Designing an antibody against Immunity protein 26

The target is Immunity protein 26 from Pasteurellaceae: MKKIQFKEGDLFFINDIKVGKKVFSFENKYRLGKLIYISSLFKDMIGFIPSEDTFNTIPENLNEIKFLENVIYTGNSELKNSNWKIIGYQNITNNEITLTKRRVANAIMIKDDEIRICTDDDYKKYKNQGIAGLAAVHYLLTNI

The starting binder is an antibody Fv: VH: EVQLVESGGGLVQPGGSLRLSCAASEFTISDKYMSWVRQAPGKGLEWVSVITNDGTTYYADSVKGRFTISRDSSKNTLYLQMNSLRAEDTAVYYCARLVAGIGFVYWGQGTLVTVSS VL: DIQMTQPPSPLFASVGDRVTITCRASQSISDYLAWYQQKPGKAPKLLIYKIGGLMSGVPSRFSGSGSETEFTLTISSLQPDDFATYYCQQLYNAPYTFGQGTKVEIK

Modelled complex:
């Protein structure tokens, strides 16, 4: 049985990102991530929400951290290698589960569950889900 | 774990009828797109039919008018009613759950239908 | 109906080979393209969704690429477990047609 190193509800510190020899730095404006979705269906895919505030180091008090509602879907490599260090935990609310409502091809999904085929209005409302590579994660987090 | 178990296959004469069943576990069958896919001996996969979560049905041209896909939510079971059977309908019939836009993620073991005089 | 065409079967290969299987759609299917692996006596297994996304449990030696009408499945270094038949499928419109399959056999 493969040991799970992280779980839904985990809070993590989003450190600078290395892709090959390139370093994508957050320049002392680091965000926390809250892991709200680990896919059992799609290989290595996770969804997280970033903290509202940025920090120059790992904050001491995690109880009052507020998170944004924009979900970032990416691979789990930075969690597996502990570059995004697990620092705490918060329960996932029902509202946060519904933040994973998104379009995947011609289906509307919540987490791993498809809930309907897209209507014409759904295609207008929901962009097709992207899975962000690490450079794209950096771009998304610096352009909030 | 999601399981799909087909039954009802067997030997039937041309022109006959047969009803296949697929019992589903770990999910509510009427909430999902459910499909039949068949494979003639030594041949490739052929999509047969789908029923959507809102009950809309679609069929391959080769079976349209002869086959009817349906479900019974109280038994969590998918059905394929096959009428006016022909020799070319001989195949292993798979029950599969379609995740729309992704593919057939869950499959049953298949049930063999042989149409022969 | 959208026709899916795969190259003639079988494709002979040895362990360690890079294997490429092609699939062509008779019209654009956007990114609604899946790949399946099937071994004798078994149900098919979904490997790849949306052209190149891997399903959970699929080894990273599998990859998919292509767009619109032309698609490929690549196995970077063939392993003994990979001798099987591979099907592409379009999921753009019903009927959700499969290619005829490409069997990868030991050389």
């Amino acid at each position: 049985m493969k040991k799970i190193q992280f779980k839904e509800g985990d809070l993590f510190f989003i450190n600078d990102i290395k892709v090959g020899k390139k370093v994508f730095s957050f320049e002392n404006k680091y965000r926390l991530g809250k892991l709200i979705y680990i896919s059992s269906l799609f290989k290595d895919m996770i969804g997280f929400i970033p903290s509202e505030d940025t920090f120059n180091t790992i904050p001491e008090n995690l109880n009052e951290i507020k998170f944004l509602e924009n979900v970032i879907y990416t691979g789990n490599s930075e969690l597996k290698n502990s570059n995004w260090k697990i620092i705490g935990y918060q329960n996932i609310t029902n509202n946060e589960i519904t933040l994973t409502k998104r379009r995947v091809a011609n289906a509307i999904m919540i987490k791993d569950d498809e809930i309907r085929i897209c209507t014409d209005d759904d295609y207008k409302k929901y962009k097709n889900q992207g899975i962000a590579g690490l450079a794209a994660v950096h771009y998304l987090l610096t352009n909030i | 774990e999601v399981q799909l178990v087909e039954s009802g296959g067997g030997l039937v004469q041309p022109g006959g009828s047969l009803r296949l069943s697929c019992a589903a576990s770990e999910f509510t069958i009427s909430d999902k797109y459910m499909s039949w896919v068949r494979q003639a001996p030594g041949k490739g996969l052929e999509w047969v039919s789908v029923i959507t979560n809102d009950g809309t049905t679609y069929y391959a041209d080769s079976v349209k008018g002869r086959f009817t896909i349906s479900r019974d939510s109280s038994k969590n079971t998918l059905y394929l009613q096959m009428n006016s059977l022909r020799a070319e309908d001989t195949a292993v019939y798979y029950c599969a759950r379609l995740v729309a836009g992704i593919g057939f993620v869950y499959w049953g073991q298949g049930t063999l239908v042989t149409v022969s005089s | 109906d959208i026709q899916m065409t795969q190259p003639p079967s079988p494709l002979f290969a040895s362990v360690g080979d890079r294997v490429t299987i092609t699939c062509r759609a008779s019209q654009s299917i956007s990114d609604y393209l899946a790949w399946y692996q099937q071994k004798p006596g078994k149900a098919p297994k979904l490997l790849i969704y949306k052209i190149g996304g891997l399903m959970s449990g699929v080894p990273s030696r599998f990859s998919g690429s292509g767009s619109e009408t032309e698609f490929t499945l690549t196995i970077s270094s063939l392993q003994p477990d990979d001798f099987a038949t591979y099907y592409c499928q379009q999921l753009y419109n019903a009927p959700y047609t499969f290619g005829q399959g490409t069997k990868v056999e030991i050389k």

Binder residues carry H: or L: for the heavy or light chain and are numbered sequentially along each, while target residues have no prefix. The site has two main parts. A loop bearing Leu41, Phe42 and Lys43 lies against the light chain's CDR-L2 and nearby framework. A stretch of strands and loop from Val104 to Ile117, including the acidic Asp113 and Glu114, faces mostly the heavy chain, whose CDR-H3 reaches both parts. Every structure and binding outcome here is computed, and none has been measured.

1. H:G101P replaces a CDR-H3 glycine whose backbone hydrogen-bonds to Asn106. Predicted binding is weaker, so the starting antibody remains the working design. The variant has no reliable pose to inspect, but proline lacks a backbone NH and restricts the chain's shape, which may not suit a loop so close to the target.

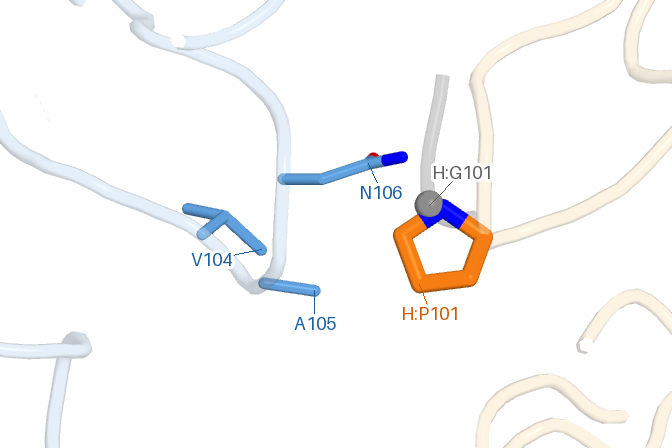
H:G101P beside Val104, Ala105 and Asn106, with the old side chain in gray, the new one in orange and target residues in blue. These views use one predicted model apiece and draw its polar contacts as dashes; some don't hold up in repeat predictions, and the text doesn't count them.

2. H:V99I enlarges a CDR-H3 valine that only grazes Met109 and Glu114. This outperforms the start by a wide margin in silico and becomes the working design. H:Ile99 packs against Glu114, as does H:Lys32, while H:Arg97 gains a salt bridge to Asp113 and H:Ala100 a backbone hydrogen bond to Asn106. The extra methyl group probably fills a gap and helps seat the whole loop.

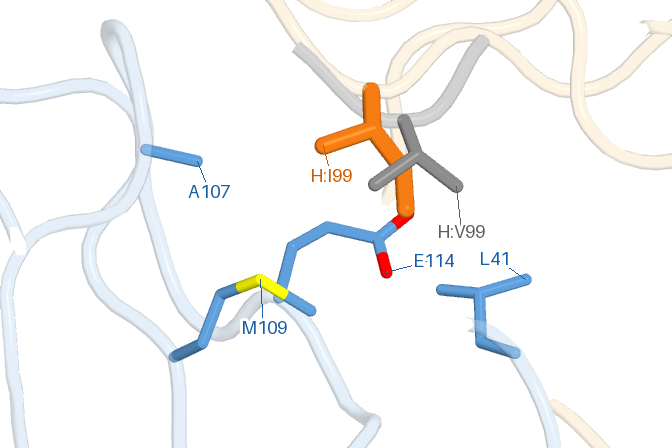
H:V99I with Leu41, Ala107, Met109 and Glu114.

3. H:Y33S+H:Y58N+H:A100Q alters all three heavy-chain CDRs. H:Tyr33 packs on Ile117, H:Tyr58 has no lasting target contact, and H:Ala100 touches Asn106 and Ile117. Predicted binding is stronger, and all three substitutions carry forward. H:Gln100 keeps alanine's contacts, H:Asn58 stays clear, and H:Ser33 only brushes Ile117, which H:Thr52 now packs against. Removing the bulky ring may let CDR-H2 approach, though no single substitution can be credited.

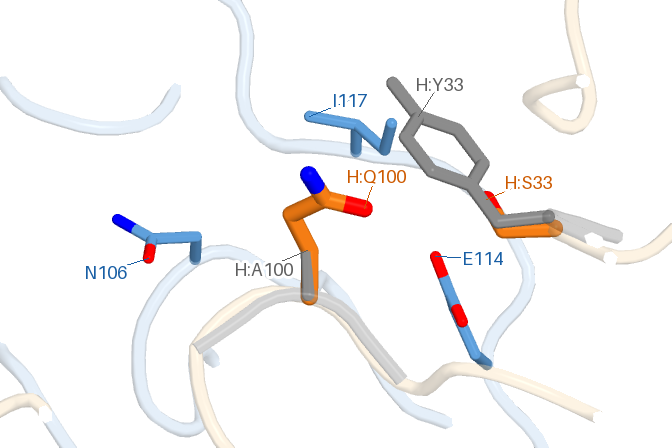
H:A100Q and H:Y33S with Asn106, Glu114 and Ile117.

4. H:T52N+L:I51T changes the threonine resting on Ile117 and a CDR-L2 isoleucine with no steady hold on the target. The pair outperforms the working design in silico and takes its place. H:Asn52 still packs on Ile117 and L:Thr51 remains out of contact, so the contacts do not explain the gain.

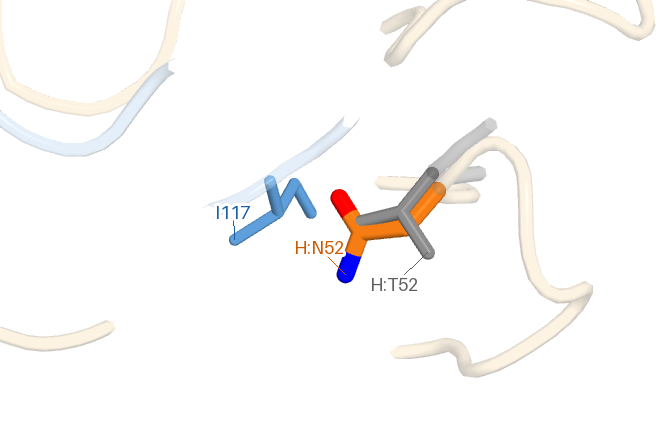
H:T52N next to Ile117.

5. H:R97I swaps out the CDR-H3 arginine that forms salt bridges with Asp113 and Glu114. The result is weaker predicted binding, and arginine stays. H:Ile97 makes no steady contact, and H:Lys32 lets go of Glu114. New hydrogen bonds to Glu114 from H:Ser33 and H:Asn53 apparently cannot make up for a positive charge facing the acidic pair.

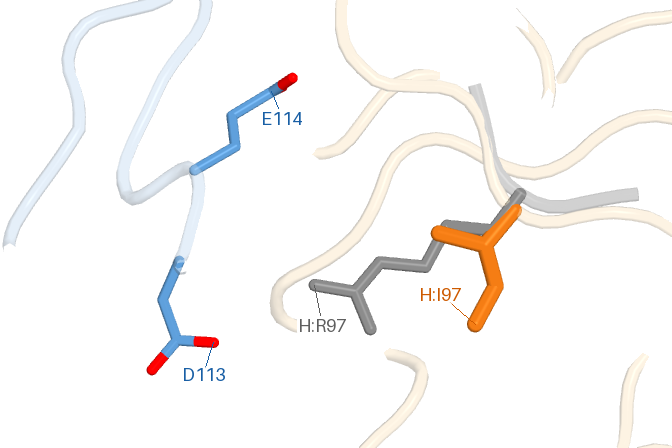
H:R97I with Asp113 and Glu114.

6. H:R97N puts a short polar residue in place of the same salt-bridging arginine. It underperforms in silico and is dropped. H:Asn97 does not engage the target, H:Lys32 and H:Ile99 stop packing on Glu114, and L:Met55 loses Phe42. Polarity alone seems insufficient here, where arginine offers both reach and charge.

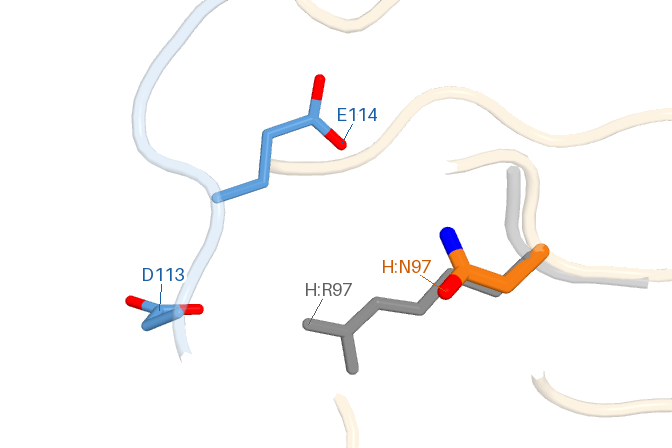
H:R97N with Asp113 and Glu114.

7. H:D31N+H:N53D changes two residues at the rim: H:Asp31 skims Glu114 and Ile115, and H:Asn53 skims Ile115 through Ile117. Predicted binding is about the same, and neither is kept. H:Asn31 remains marginal, while H:Asp53 packs on Ile117 and hydrogen-bonds to its backbone. A bond at an exposed edge may be worth little more than the one to water it replaces.

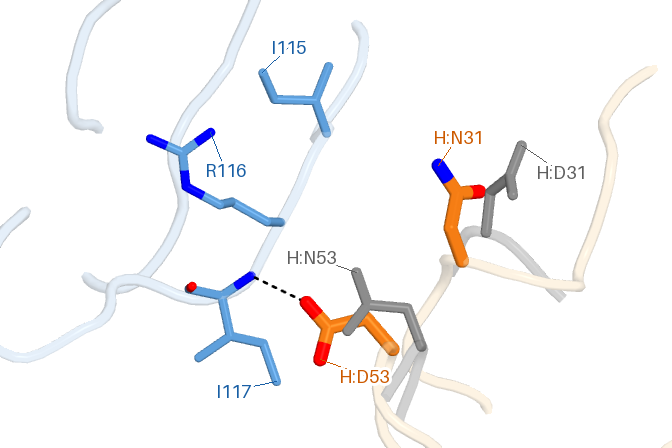
H:N53D and H:D31N with Ile115, Arg116 and Ile117.

8. L:M55L replaces the CDR-L2 methionine lying against Leu41 and Phe42. The design holds level in silico, so methionine stays. L:Leu55 keeps Leu41 but not Phe42, suggesting that Leu41 is the more important partner for this hydrophobic side chain.

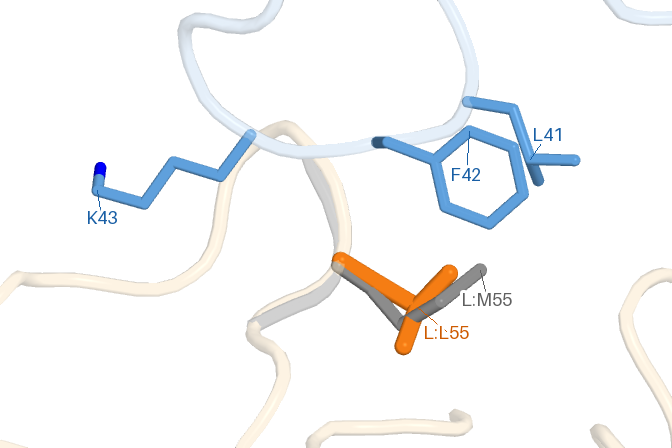
L:M55L with Leu41, Phe42 and Lys43.

9. H:D31N+H:N53D+H:N58Y repeats the two lightly touching rim substitutions and restores tyrosine at the non-contacting H:58. Predicted binding hardly moves, and the working design stands. H:Asp53 again engages Ile117, and H:Tyr58 stays off the target. With design 7, this suggests that position H:58 contributed little to design 3.

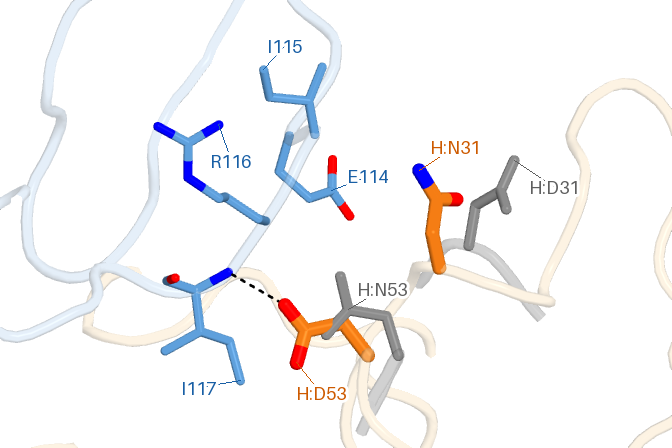
H:N53D and H:D31N with Glu114, Ile115, Arg116 and Ile117.

10. H:Q100F+L:M55L combines an aromatic replacement for the glutamine on Asn106 and Ile117 with leucine for the methionine on Leu41 and Phe42. Together they underperform in silico and are set aside. H:Phe100 keeps glutamine's contacts and L:Leu55 holds only Leu41, while L:Tyr32 loses a hydrogen bond to Asn106. Since L:M55L alone was neutral, the ring is the likelier cause, perhaps through crowding.

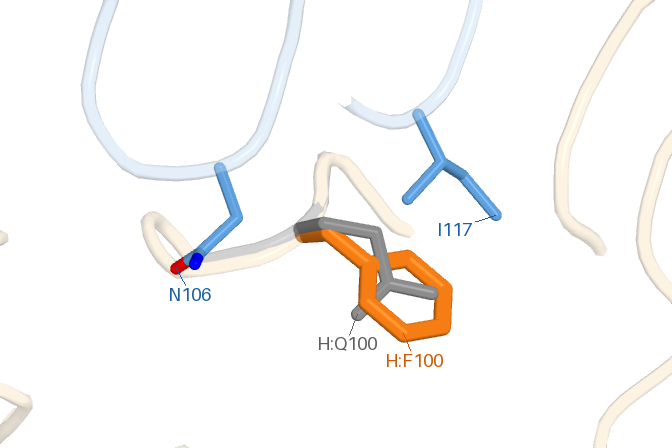
H:Q100F with Asn106 and Ile117.

11. H:G101S+L:S56D changes the glycine, by now just brushing Ala105 and Asn106, and a serine that packs on Leu41 and hydrogen-bonds to the backbones of Ser40 and Leu41. Predicted binding is much weaker, and both are discarded. H:Ser101 packs on Ala105 and Asn106 and hydrogen-bonds to the latter, while L:Asp56 keeps Leu41 but loses the Ser40 bond. Both H:Lys32 and H:Arg97 release Glu114. A side chain at H:101 may displace CDR-H3, or the new charge may suit the Leu41 loop poorly; the two cannot be separated.

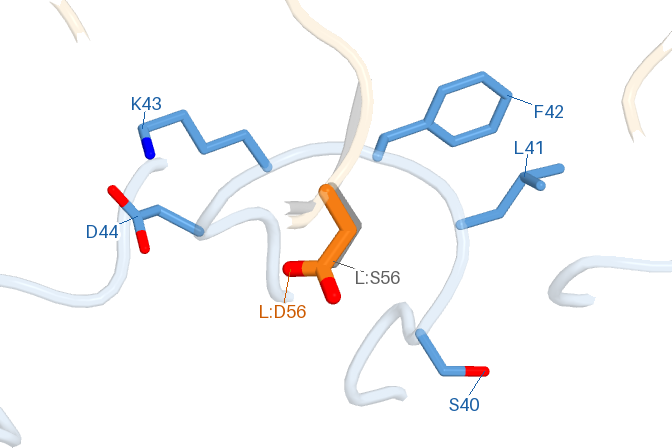
L:S56D with Ser40, Leu41, Phe42, Lys43 and Asp44.

12. H:S33N+H:I102T+L:M55I changes the serine near Ile117, the isoleucine packed on Phe42 and Val104, and the methionine on Leu41 and Phe42. In silico, this underperforms heavily and goes no further. H:Thr102 scarcely reaches its partners and L:Ile55 loses Phe42. H:Asn33 and H:Gln100 bond to Glu114, but H:Lys32 loses both acidic residues. Poorer hydrophobic coverage and the disrupted charge pairing could each contribute.

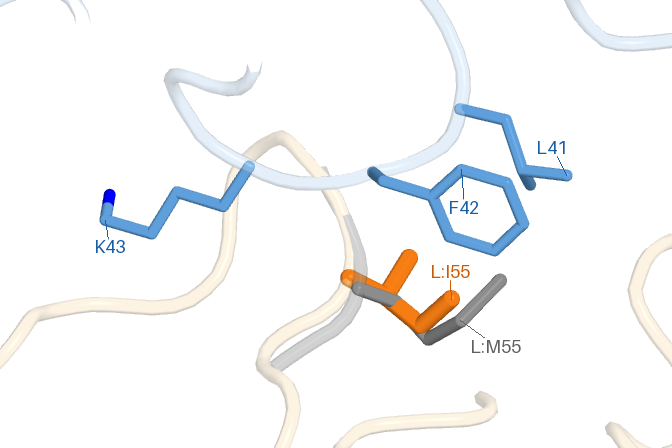
L:M55I with Leu41, Phe42 and Lys43.

13. H:N52W+H:Q100Y+L:K50M replaces the asparagine on Ile117, the glutamine on Asn106 and Ile117, and a lysine on Ala105. Weaker predicted binding leaves the working design unchanged. Each new residue keeps its predecessor's partners, but Glu114 loses the H:Arg97 salt bridge and H:Lys32 packing. Two large rings near Ile117 might shift the heavy chain, though the lost lysine could matter too.

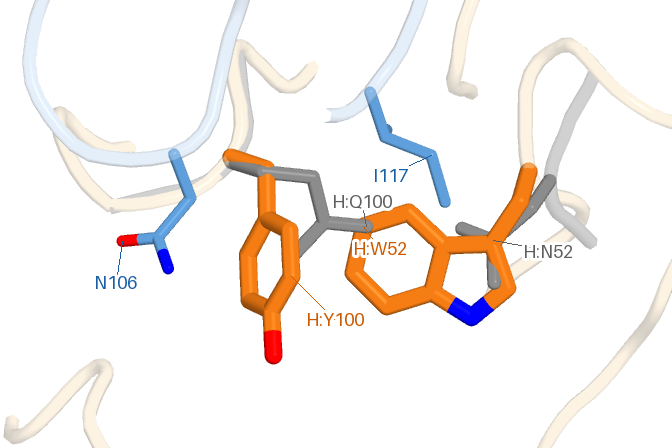
H:Q100Y and H:N52W with Asn106 and Ile117.

14. H:Q100L puts leucine in place of the glutamine contacting Asn106 and Ile117. Predicted binding is essentially unchanged, and glutamine is retained. H:Leu100 preserves the packing and backbone hydrogen bond. CDR-H2 gains contacts with Arg116 and Ile117, while contacts elsewhere with Phe42, Ala105 and Asn106 are lost. Glutamine's amide therefore seems dispensable, and size may matter more than polarity.

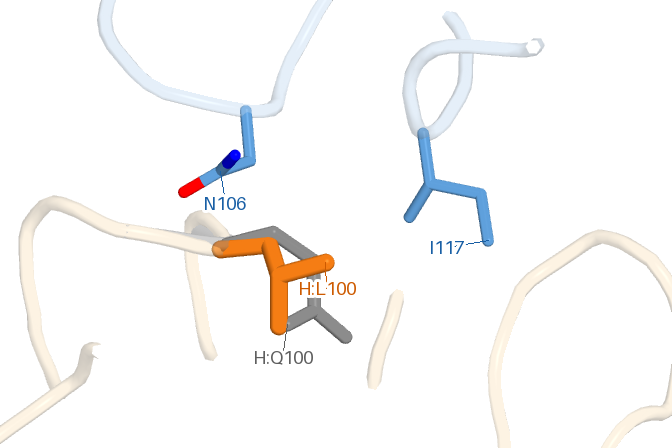
H:Q100L with Asn106 and Ile117.

The best overall is design 4, which carries H:Y33S+H:T52N+H:Y58N+H:V99I+H:A100Q+L:I51T. Its interface is confidently modelled, and its predicted binding is far stronger than the start's.

Its sequence is: VH: EVQLVESGGGLVQPGGSLRLSCAASEFTISDKSMSWVRQAPGKGLEWVSVINNDGTTNYADSVKGRFTISRDSSKNTLYLQMNSLRAEDTAVYYCARLIQGIGFVYWGQGTLVTVSS VL: DIQMTQPPSPLFASVGDRVTITCRASQSISDYLAWYQQKPGKAPKLLIYKTGGLMSGVPSRFSGSGSETEFTLTISSLQPDDFATYYCQQLYNAPYTFGQGTKVEIK

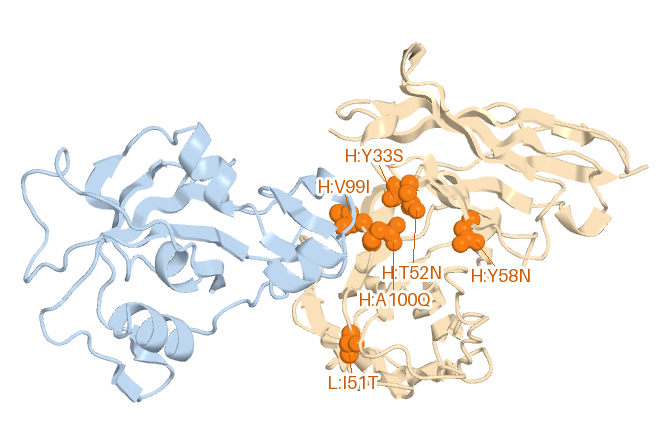
The final complex, with the target in pale blue, the binder in pale orange and side chains that differ from the start as orange spheres.

Against this target, the predictions favor long, positive side chains facing Asp113 and Glu114, supplied by H:Arg97 and H:Lys32, with H:Ile99 packed alongside. They favor hydrophobic cover for Leu41, Phe42 and Val104, from H:Ile102, H:Val105, L:Tyr49 and methionine or leucine at L:55. Backbone hydrogen bonds from L:54, L:56 and L:58 hold the loop from Ser40 to Lys43, while H:100 and L:Tyr32 engage Asn106. Around Ile117, modest side chains fare well: H:Ser33, H:Asn52 and glutamine or leucine at H:100.

The predictions argue against neutral replacements for H:Arg97 and against proline at H:101, where glycine is the safest choice. Aromatics at H:100, H:Ser101, H:Thr102 and L:Asp56 also deserve caution, although each appears only alongside other substitutions. Extra hydrogen bonds at the rim bring no predicted benefit, especially when the grip on Glu114 loosens.